A nanobody against an MqsA family antitoxin

Our starting design is a nanobody of 117 residues, set against the helices and strands of a bacterial type II toxin-antitoxin system MqsA family antitoxin.

Target sequence: MECVICKHGTTRSDFVTVTLERDNFIVILKQVPADICQNCGEYYLSESVTAEVLQKAEDAVNKGAEVEIIRYVA

Starting design: QVQLAESGGGLVQPGGSLRLSCSASGGTDGIQMMGWYRQAPGKQRELVASIGMGGSGLTNYADSVKGRFTISRDNVEKRVYLEMNNLKPEDTAVYYCNAFLLTKEYWGQGTQVTVSS

The predicted pose of the binder on its target:
């Protein structure tokens, strides 16, 4: 897959940690599926994975903890 | 860094309509998703609607706004719009534009929407 940022590299599948802040709440999602560009090194989430990451963050905020660490694939 | 600018908020009567607009600038290539969240006084910020900025344009809506709100995009200009119809007092909140780029979220300053008889 061609890198959407640098438009010169190819990507490979990998996993990344995504940290999101919501007011007084921090959500850390580990092992999120991503593509890494072998040229520029940027991680890119698909639209569907991005939507799921944001939904998992919404769900975690509703639990009321100040910090939540979630495995994406759990 | 991505900067987001909202406009279109205001005061309307119940049953009324508003259209919100958000423009993204500064390093916008590769934005995966943009959308709208809202926060009423004393409540947590909640998703209202989102739209994919890649190829598919996948949309998501909160259950409370389905059928009344429509999100749309101009992917060339990196703008998103929220058409809000049949507004209710419960929709009163500050509405924030959101963008997700790479692994980070970016937020606008917010625009006030007030629905009052």
């Amino acid at each position: 897959m061609e890198c959407v940022i640098c438009k010169h590299g190819t990507t490979r599948s990998d996993f990344v940690t995504v940290t999101l802040e919501r007011d007084n709440f921090i959500v850390i999602l580990k092992q999120v599926p991503a593509d890494i560009c072998q040229n520029c090194g940027e991680y890119y989430l698909s639209e569907s994975v991005t939507a799921e990451v944001l939904q998992k963050a919404e769900d975690a905020v509703n639990k009321g903890a100040e910090v939540e660490i979630i495995r994406y694939v759990a | 860094q991505v900067q987001l600018a909202e406009s279109g908020g205001g005061l309307v009567q119940p049953g009324g309509s508003l259209r919100l607009s958000c423009s993204a600038s500064g390093g916008t290539d590769g934005i995966q998703m943009m959308g709208w969240y809202r926060q009423a006084p004393g409540k947590q910020r909640e998703l209202v609607a989102s739209i994919g900025m890649g190829g598919s344009g996948l949309t998501n809506y909160a259950d409370s706004v389905k059928g009344r709100f429509t999100i749309s995009r101009d992917n060339v200009e990196k703008r998103v719009y929220l058409e809000m119809n049949n507004l209710k007092p419960e929709d009163t909140a500050v509405y924030y534009c959101n963008a997700f780029l790479l692994t980070k979220e970016y937020w606008g300053q917010g625009t006030q929407v007030t629905v009052s008889s």

Residues are numbered sequentially along each chain, not by an antibody scheme. Every structure and outcome here is a computed prediction, untested by experiment.

In CDR3, the binder's Phe100 rests on a largely hydrophobic patch formed by the target's Val18, Leu45, Thr50 and Leu54, and the binder's Glu105 makes a salt bridge with the target's Arg22. CDR2 offers hydrogen bonds to the target's Glu47, CDR1 lies against the helix carrying the target's Thr50, and the framework reaches the target's Arg22, Asp23 and Glu58. Each trial mutates the best binder so far, which we call the parent sequence.

We begin with Q32S in CDR1, which, per the model, probably boosts affinity. Glutamine packs against the target's Tyr44 and Thr50; serine gives up Tyr44 but adds a hydrogen bond to Thr50. A short polar side chain seems to suit this spot, although a few contacts elsewhere shift too. Ser32 joins the parent sequence.

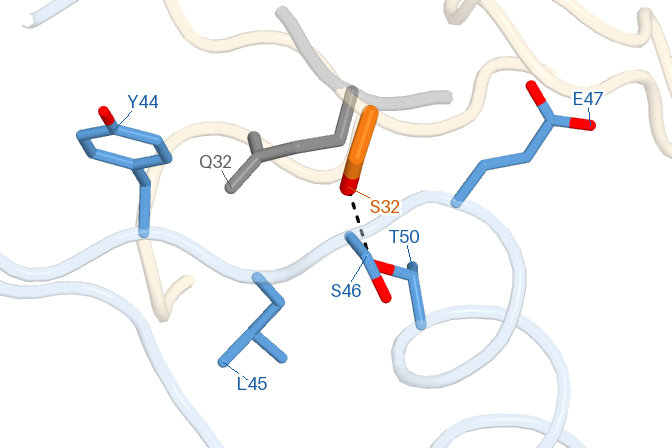
Q32S beside the target's Tyr44 and Thr50, with the old side chain gray, the new one orange and target residues blue. Only one of the repeated predictions is pictured each time, with dashes for its possible hydrogen bonds; the text counts only contacts that most of the models share.

Predicted affinity following S56P, in CDR2, turns out about the same. Proline trades serine's hydrogen bond to the target's Glu47 for packing, while the binder's Met53 and Leu58 pick up contacts with that glutamate, perhaps compensating. We keep serine.

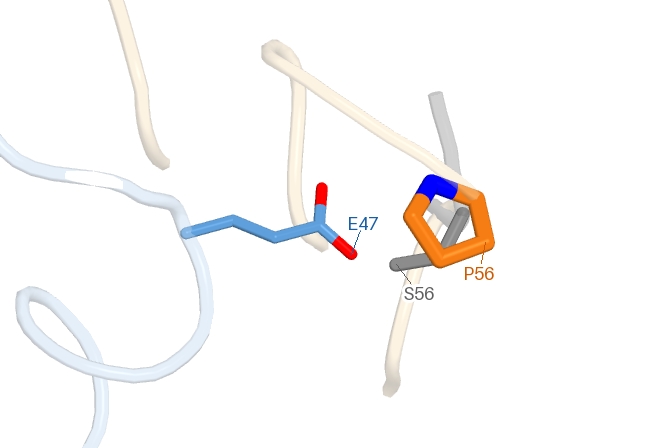
S56P beside the target's Glu47.

If the binder is given F100T, it is predicted to bind far worse. Phenylalanine spans the target's Val18, Leu45, Thr50 and Leu54, and with threonine the model finds no reliable placement for the binder. A small, partly polar side chain presumably leaves too much of that patch uncovered.

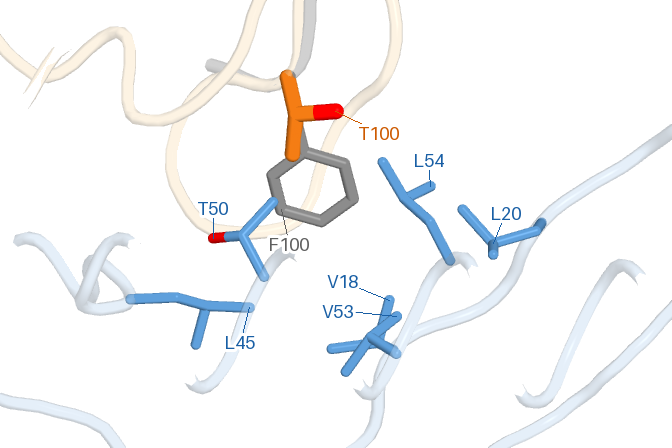
F100T laid onto the parent's pose, by the target's Val18, Leu45, Thr50 and Leu54.

The next trial, L102K in CDR3, is a predicted improvement on the parent sequence. Leucine touches only the target's Ile5. Lysine keeps that contact, packs against the target's Glu42 and forms a salt bridge with it, and its backbone hydrogen-bonds to that of the target's Leu45. A long chain with a positive tip plausibly serves both the greasy neighbor and the acidic one. Lys102 is carried forward.

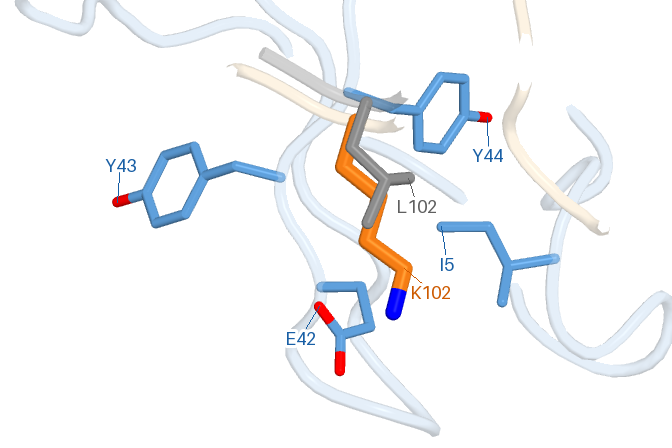
L102K beside the target's Ile5 and Glu42.

Together, G57K and F100L probably lower affinity sharply, according to the model. In the parent, the backbone of Gly57 bonds to the target's Glu47 and Phe100 covers the hydrophobic patch; the variant has no dependable pose. Leucine may be too small, or lysine may disturb CDR2, and we cannot separate the two.

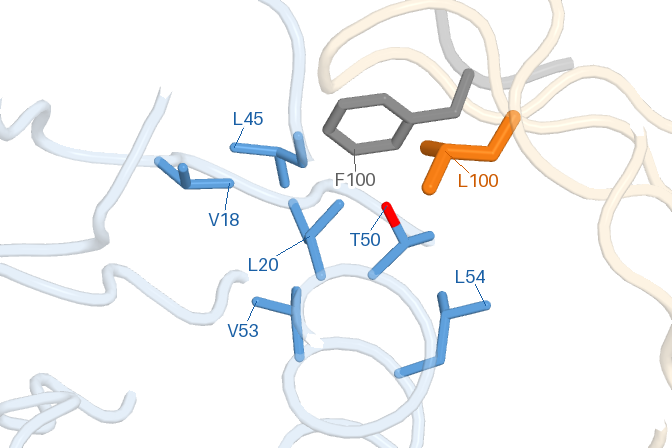
F100L among the target's Val18, Leu45, Thr50 and Leu54.

After S56E with L58I, computed affinity is essentially unchanged. Glutamate replaces a hydrogen bond to the target's Glu47 with a nearby like charge. Isoleucine, where leucine only grazed the target, makes a backbone hydrogen bond to Glu47 and packs against it and Ser48. These effects may cancel, or both may be small. Neither mutation is kept.

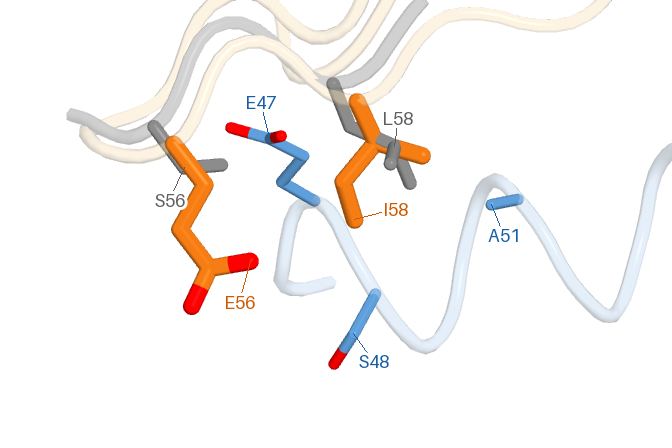
S56E and L58I near the target's Glu47, Ser48 and Ala51.

Give the binder L58V and K102F, and it is expected to bind much more weakly. Valine, like leucine, hardly reaches the target. Phenylalanine packs against the target's Ile5, Glu42, Tyr43 and Tyr44, but loses the salt bridge and the backbone bond to Leu45. Those losses are the likelier cause, though the mutations are not tested separately.

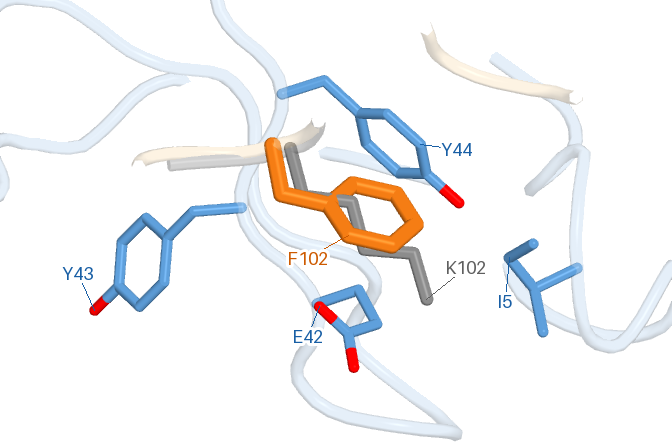
K102F beside the target's Ile5, Glu42, Tyr43 and Tyr44.

L58I alone comes out level with the parent sequence in the prediction. A glancing contact becomes a backbone hydrogen bond to the target's Glu47, with no evident benefit, so leucine stays. This suggests that S56E also mattered little in the earlier pair.

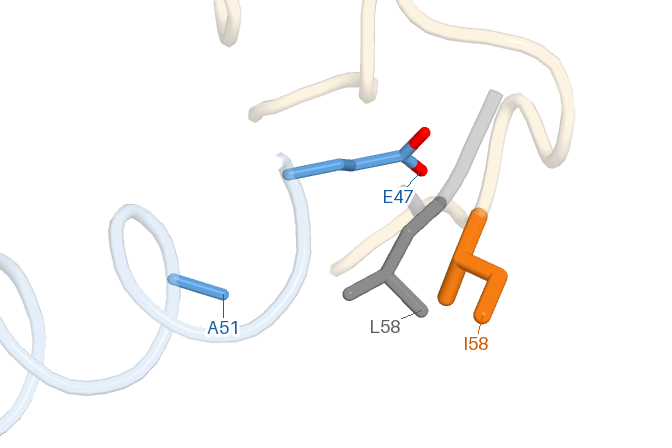
L58I near the target's Glu47 and Ala51.

By the model's estimate, G55A probably does not alter affinity. Glycine only brushes the target's Glu47, whereas alanine's backbone hydrogen-bonds to it. With CDR2 already engaging that glutamate, another bond may add little. Glycine stays.

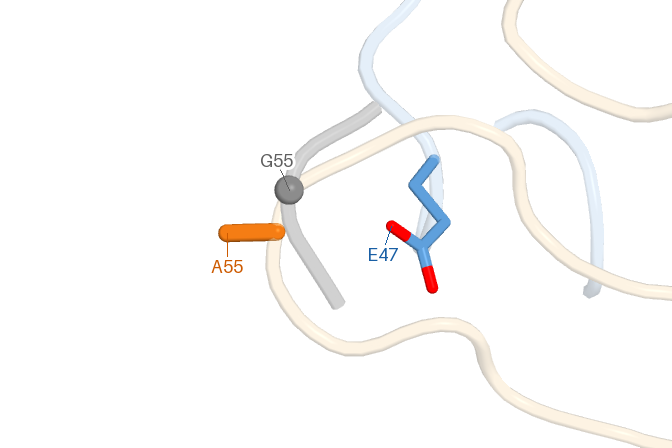
G55A beside the target's Glu47.

Following I31L with G54Q, modelled affinity is again about the same. Neither residue at binder position 31 holds a lasting contact with the target. Glutamine keeps glycine's backbone bond to the target's Glu47, hydrogen-bonds to the backbone of Leu45 and Glu47, and packs against Ser46 and Glu47. The extra contacts bring no clear gain, and the parent stands.

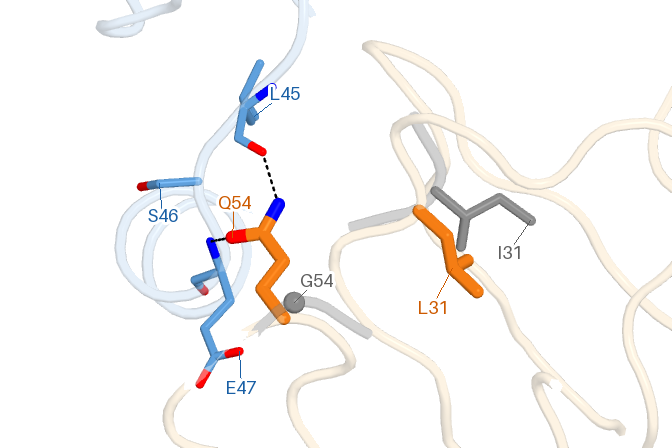
I31L and G54Q, with the target's Leu45, Ser46 and Glu47.

With G52Y in CDR2, the binder is predicted to bind far worse. Glycine scarcely touches the target's Glu47, yet tyrosine leaves the model unable to settle on a pose. There may be no room for a ring, or the loop may need glycine's backbone freedom.

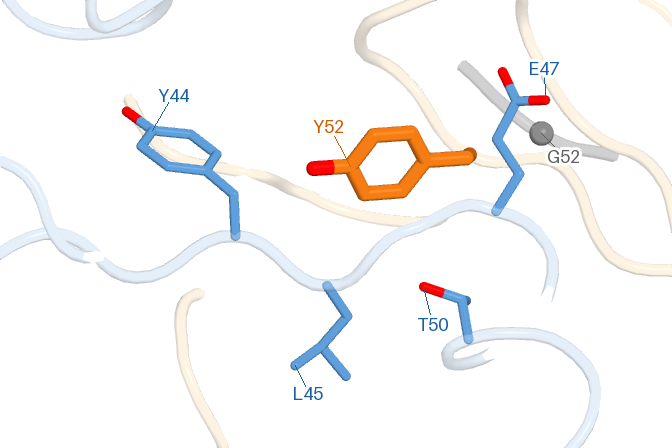
G52Y near the target's Tyr44, Leu45, Glu47 and Thr50.

E105I marks a large predicted regression from the parent sequence. Glutamate packs against the target's Leu20 and pairs with its Arg22, while the isoleucine variant has no convincing pose. Isoleucine could suit a leucine neighbor but cannot answer the arginine's charge, which points to the salt bridge as important.

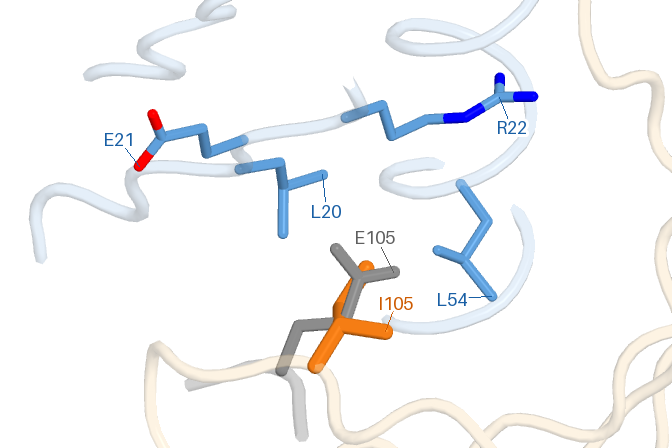
E105I beside the target's Leu20 and Arg22.

G52A, the model says, probably reduces affinity greatly. Just a methyl group is added next to the target's Glu47, and again no reliable pose emerges. With alanine and tyrosine faring alike, this looks like a very tight space or a backbone shape that requires glycine.

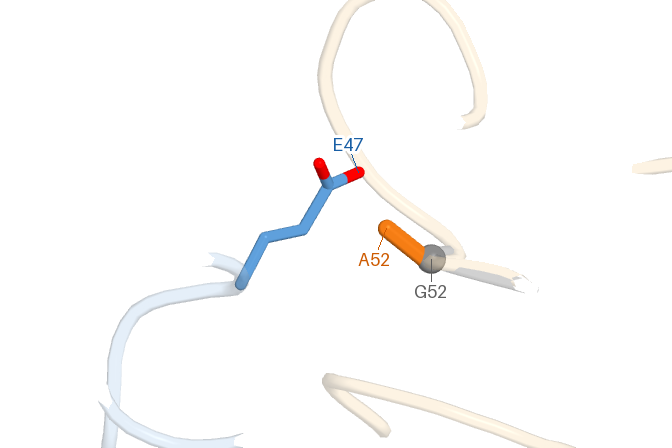
G52A laid onto the parent's pose, beside the target's Glu47.

Predicted affinity after G30F, in CDR1, is far lower. Glycine only skims the target's Val4 and Ile5. Phenylalanine packs against the target's Val4 and Tyr44, and the binder's Lys102 reaches Tyr44 too. These added contacts do not explain the drop; the ring may strain the loop.

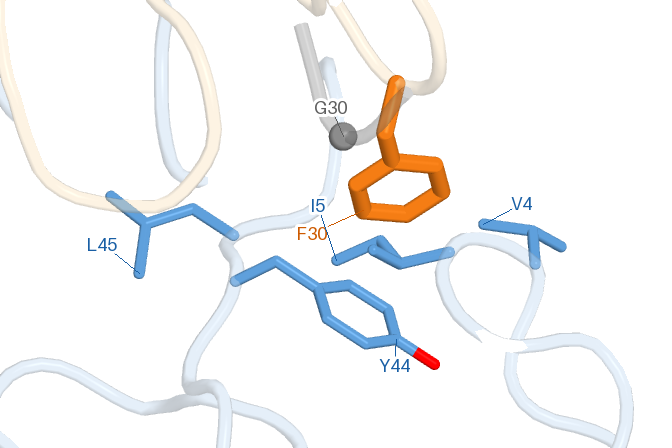
G30F near the target's Val4, Ile5 and Tyr44.

If we make F100Y, the binder is expected to bind far worse. Tyrosine adds only a hydroxyl to the ring lying on the target's Val18, Leu45, Thr50 and Leu54, yet no trustworthy pose remains. Taken with threonine and, less cleanly, leucine, this suggests the patch selects for both size and a nonpolar surface.

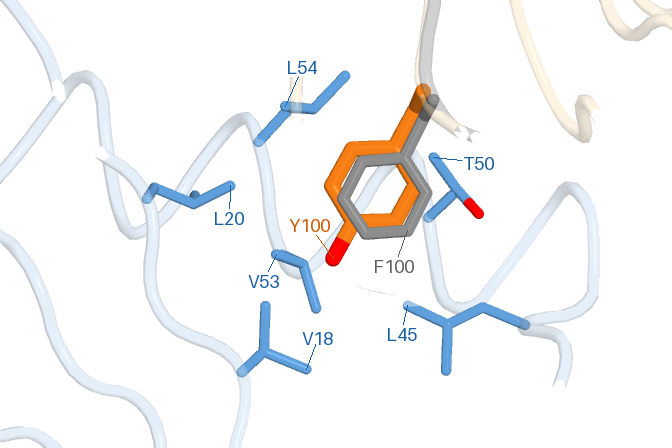
F100Y among the target's Val18, Leu45, Thr50 and Leu54.

The reversion S32Q falls far below the parent sequence in the prediction. It removes the serine that hydrogen-bonds to the target's Thr50, and the model cannot place the binder with confidence. That supports serine here, though the starting design did have a pose with glutamine, so the surrounding sequence may matter.

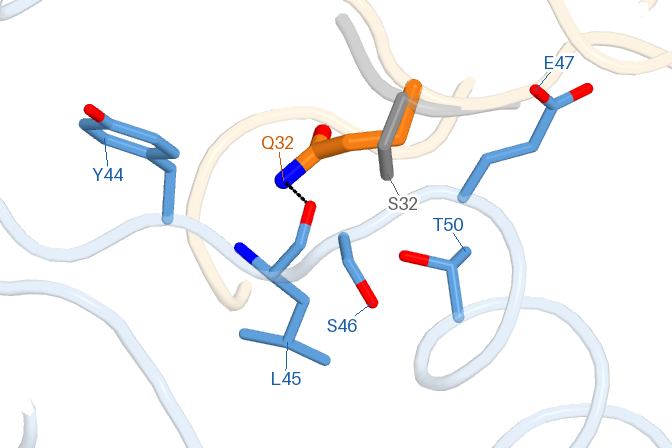
S32Q near the target's Tyr44 and Thr50.

Per the model, T103N in CDR3 probably weakens affinity a great deal. Threonine packs against the target's Val16 and Tyr43, while asparagine leaves both and touches Val18 instead. A polar amide seems a poor substitute for a branched, methyl-bearing side chain on this nonpolar surface.

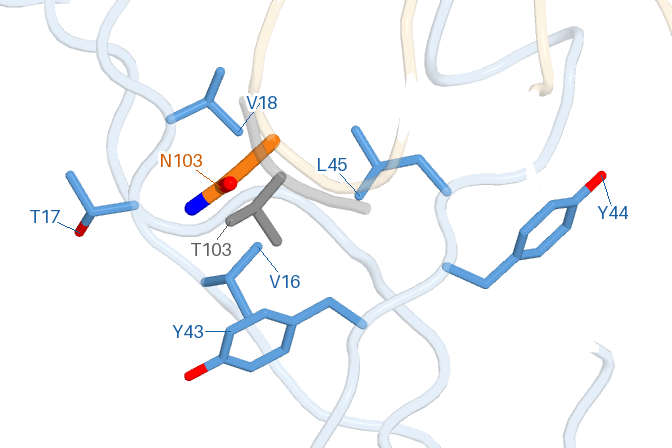
T103N near the target's Val16, Val18 and Tyr43.

Computed affinity following G30I turns out much lower. Where glycine just skirts the target's Val4 and Ile5, isoleucine yields no credible pose. Two differently shaped hydrophobic residues have now cost the binder here, so this position probably needs to stay small or flexible.

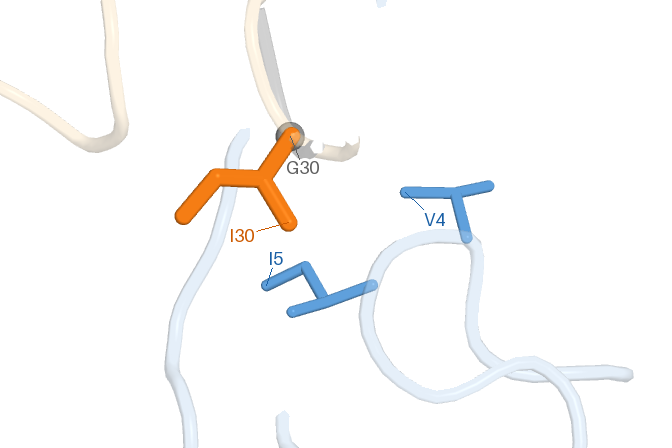
G30I laid onto the parent's pose, near the target's Val4 and Ile5.

Given G54N and T103I, the binder is predicted to bind better. Asparagine keeps glycine's backbone bond to the target's Glu47, adds hydrogen bonds to the backbone of Leu45 and Glu47, and packs against Ser46. Isoleucine retains threonine's partners, the target's Val16 and Tyr43, with a more hydrophobic surface. Meanwhile the binder's Met33 shifts from the target's Leu54 to Glu47, and the binder's Ser56 loses its side-chain bond to that glutamate. Either mutation, or both, could supply the gain, and both are carried forward.

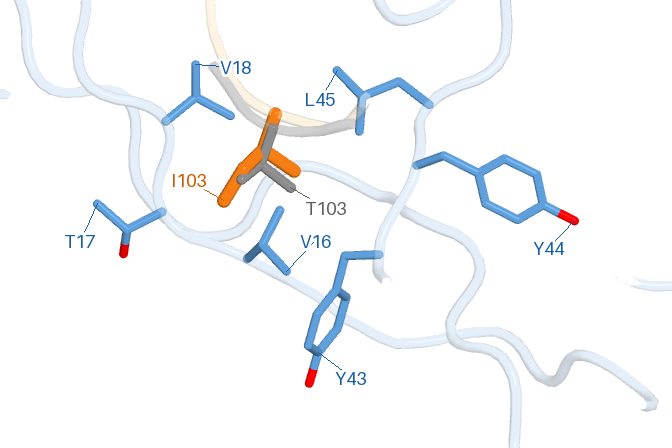
T103I beside the target's Val16 and Tyr43.

That makes the best design the one with Q32S, G54N, L102K and T103I. It is predicted to bind far better than the start, with moderate confidence in the modelled interface.

Final design: QVQLAESGGGLVQPGGSLRLSCSASGGTDGISMMGWYRQAPGKQRELVASIGMNGSGLTNYADSVKGRFTISRDNVEKRVYLEMNNLKPEDTAVYYCNAFLKIKEYWGQGTQVTVSS

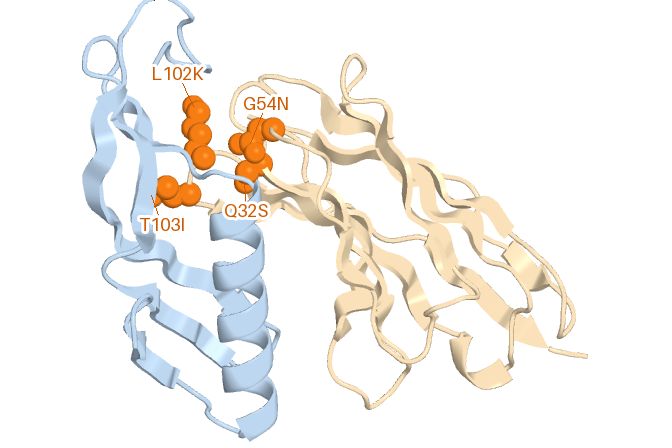
The whole final complex, with the target pale blue, the binder pale orange and side chains that differ from the start as orange spheres.

So what does this target want? The predictions favor phenylalanine at binder position 100, covering the target's Val18, Leu45, Thr50 and Leu54, and two charge pairs: the binder's Lys102 with the target's Glu42, and the binder's Glu105 with the target's Arg22. They favor a small hydrogen-bonding serine at position 32, facing the target's Thr50, and a branched side chain with nonpolar surface at 103, against the target's Val16 and Tyr43. CDR2 holds the target's Glu47 mainly through its backbone, which may be why several substitutions at 55, 56 and 58 change little. Asparagine at 54 adds bonds to the target's backbone, though it is supported only in combination with Ile103.

The predictions disfavor replacing the binder's Gly30 or Gly52, putting smaller or more polar residues at 100, lengthening 32 to glutamine, placing an amide at 103, and giving up either charge pair. Extra contacts alone are no guarantee of better predicted binding.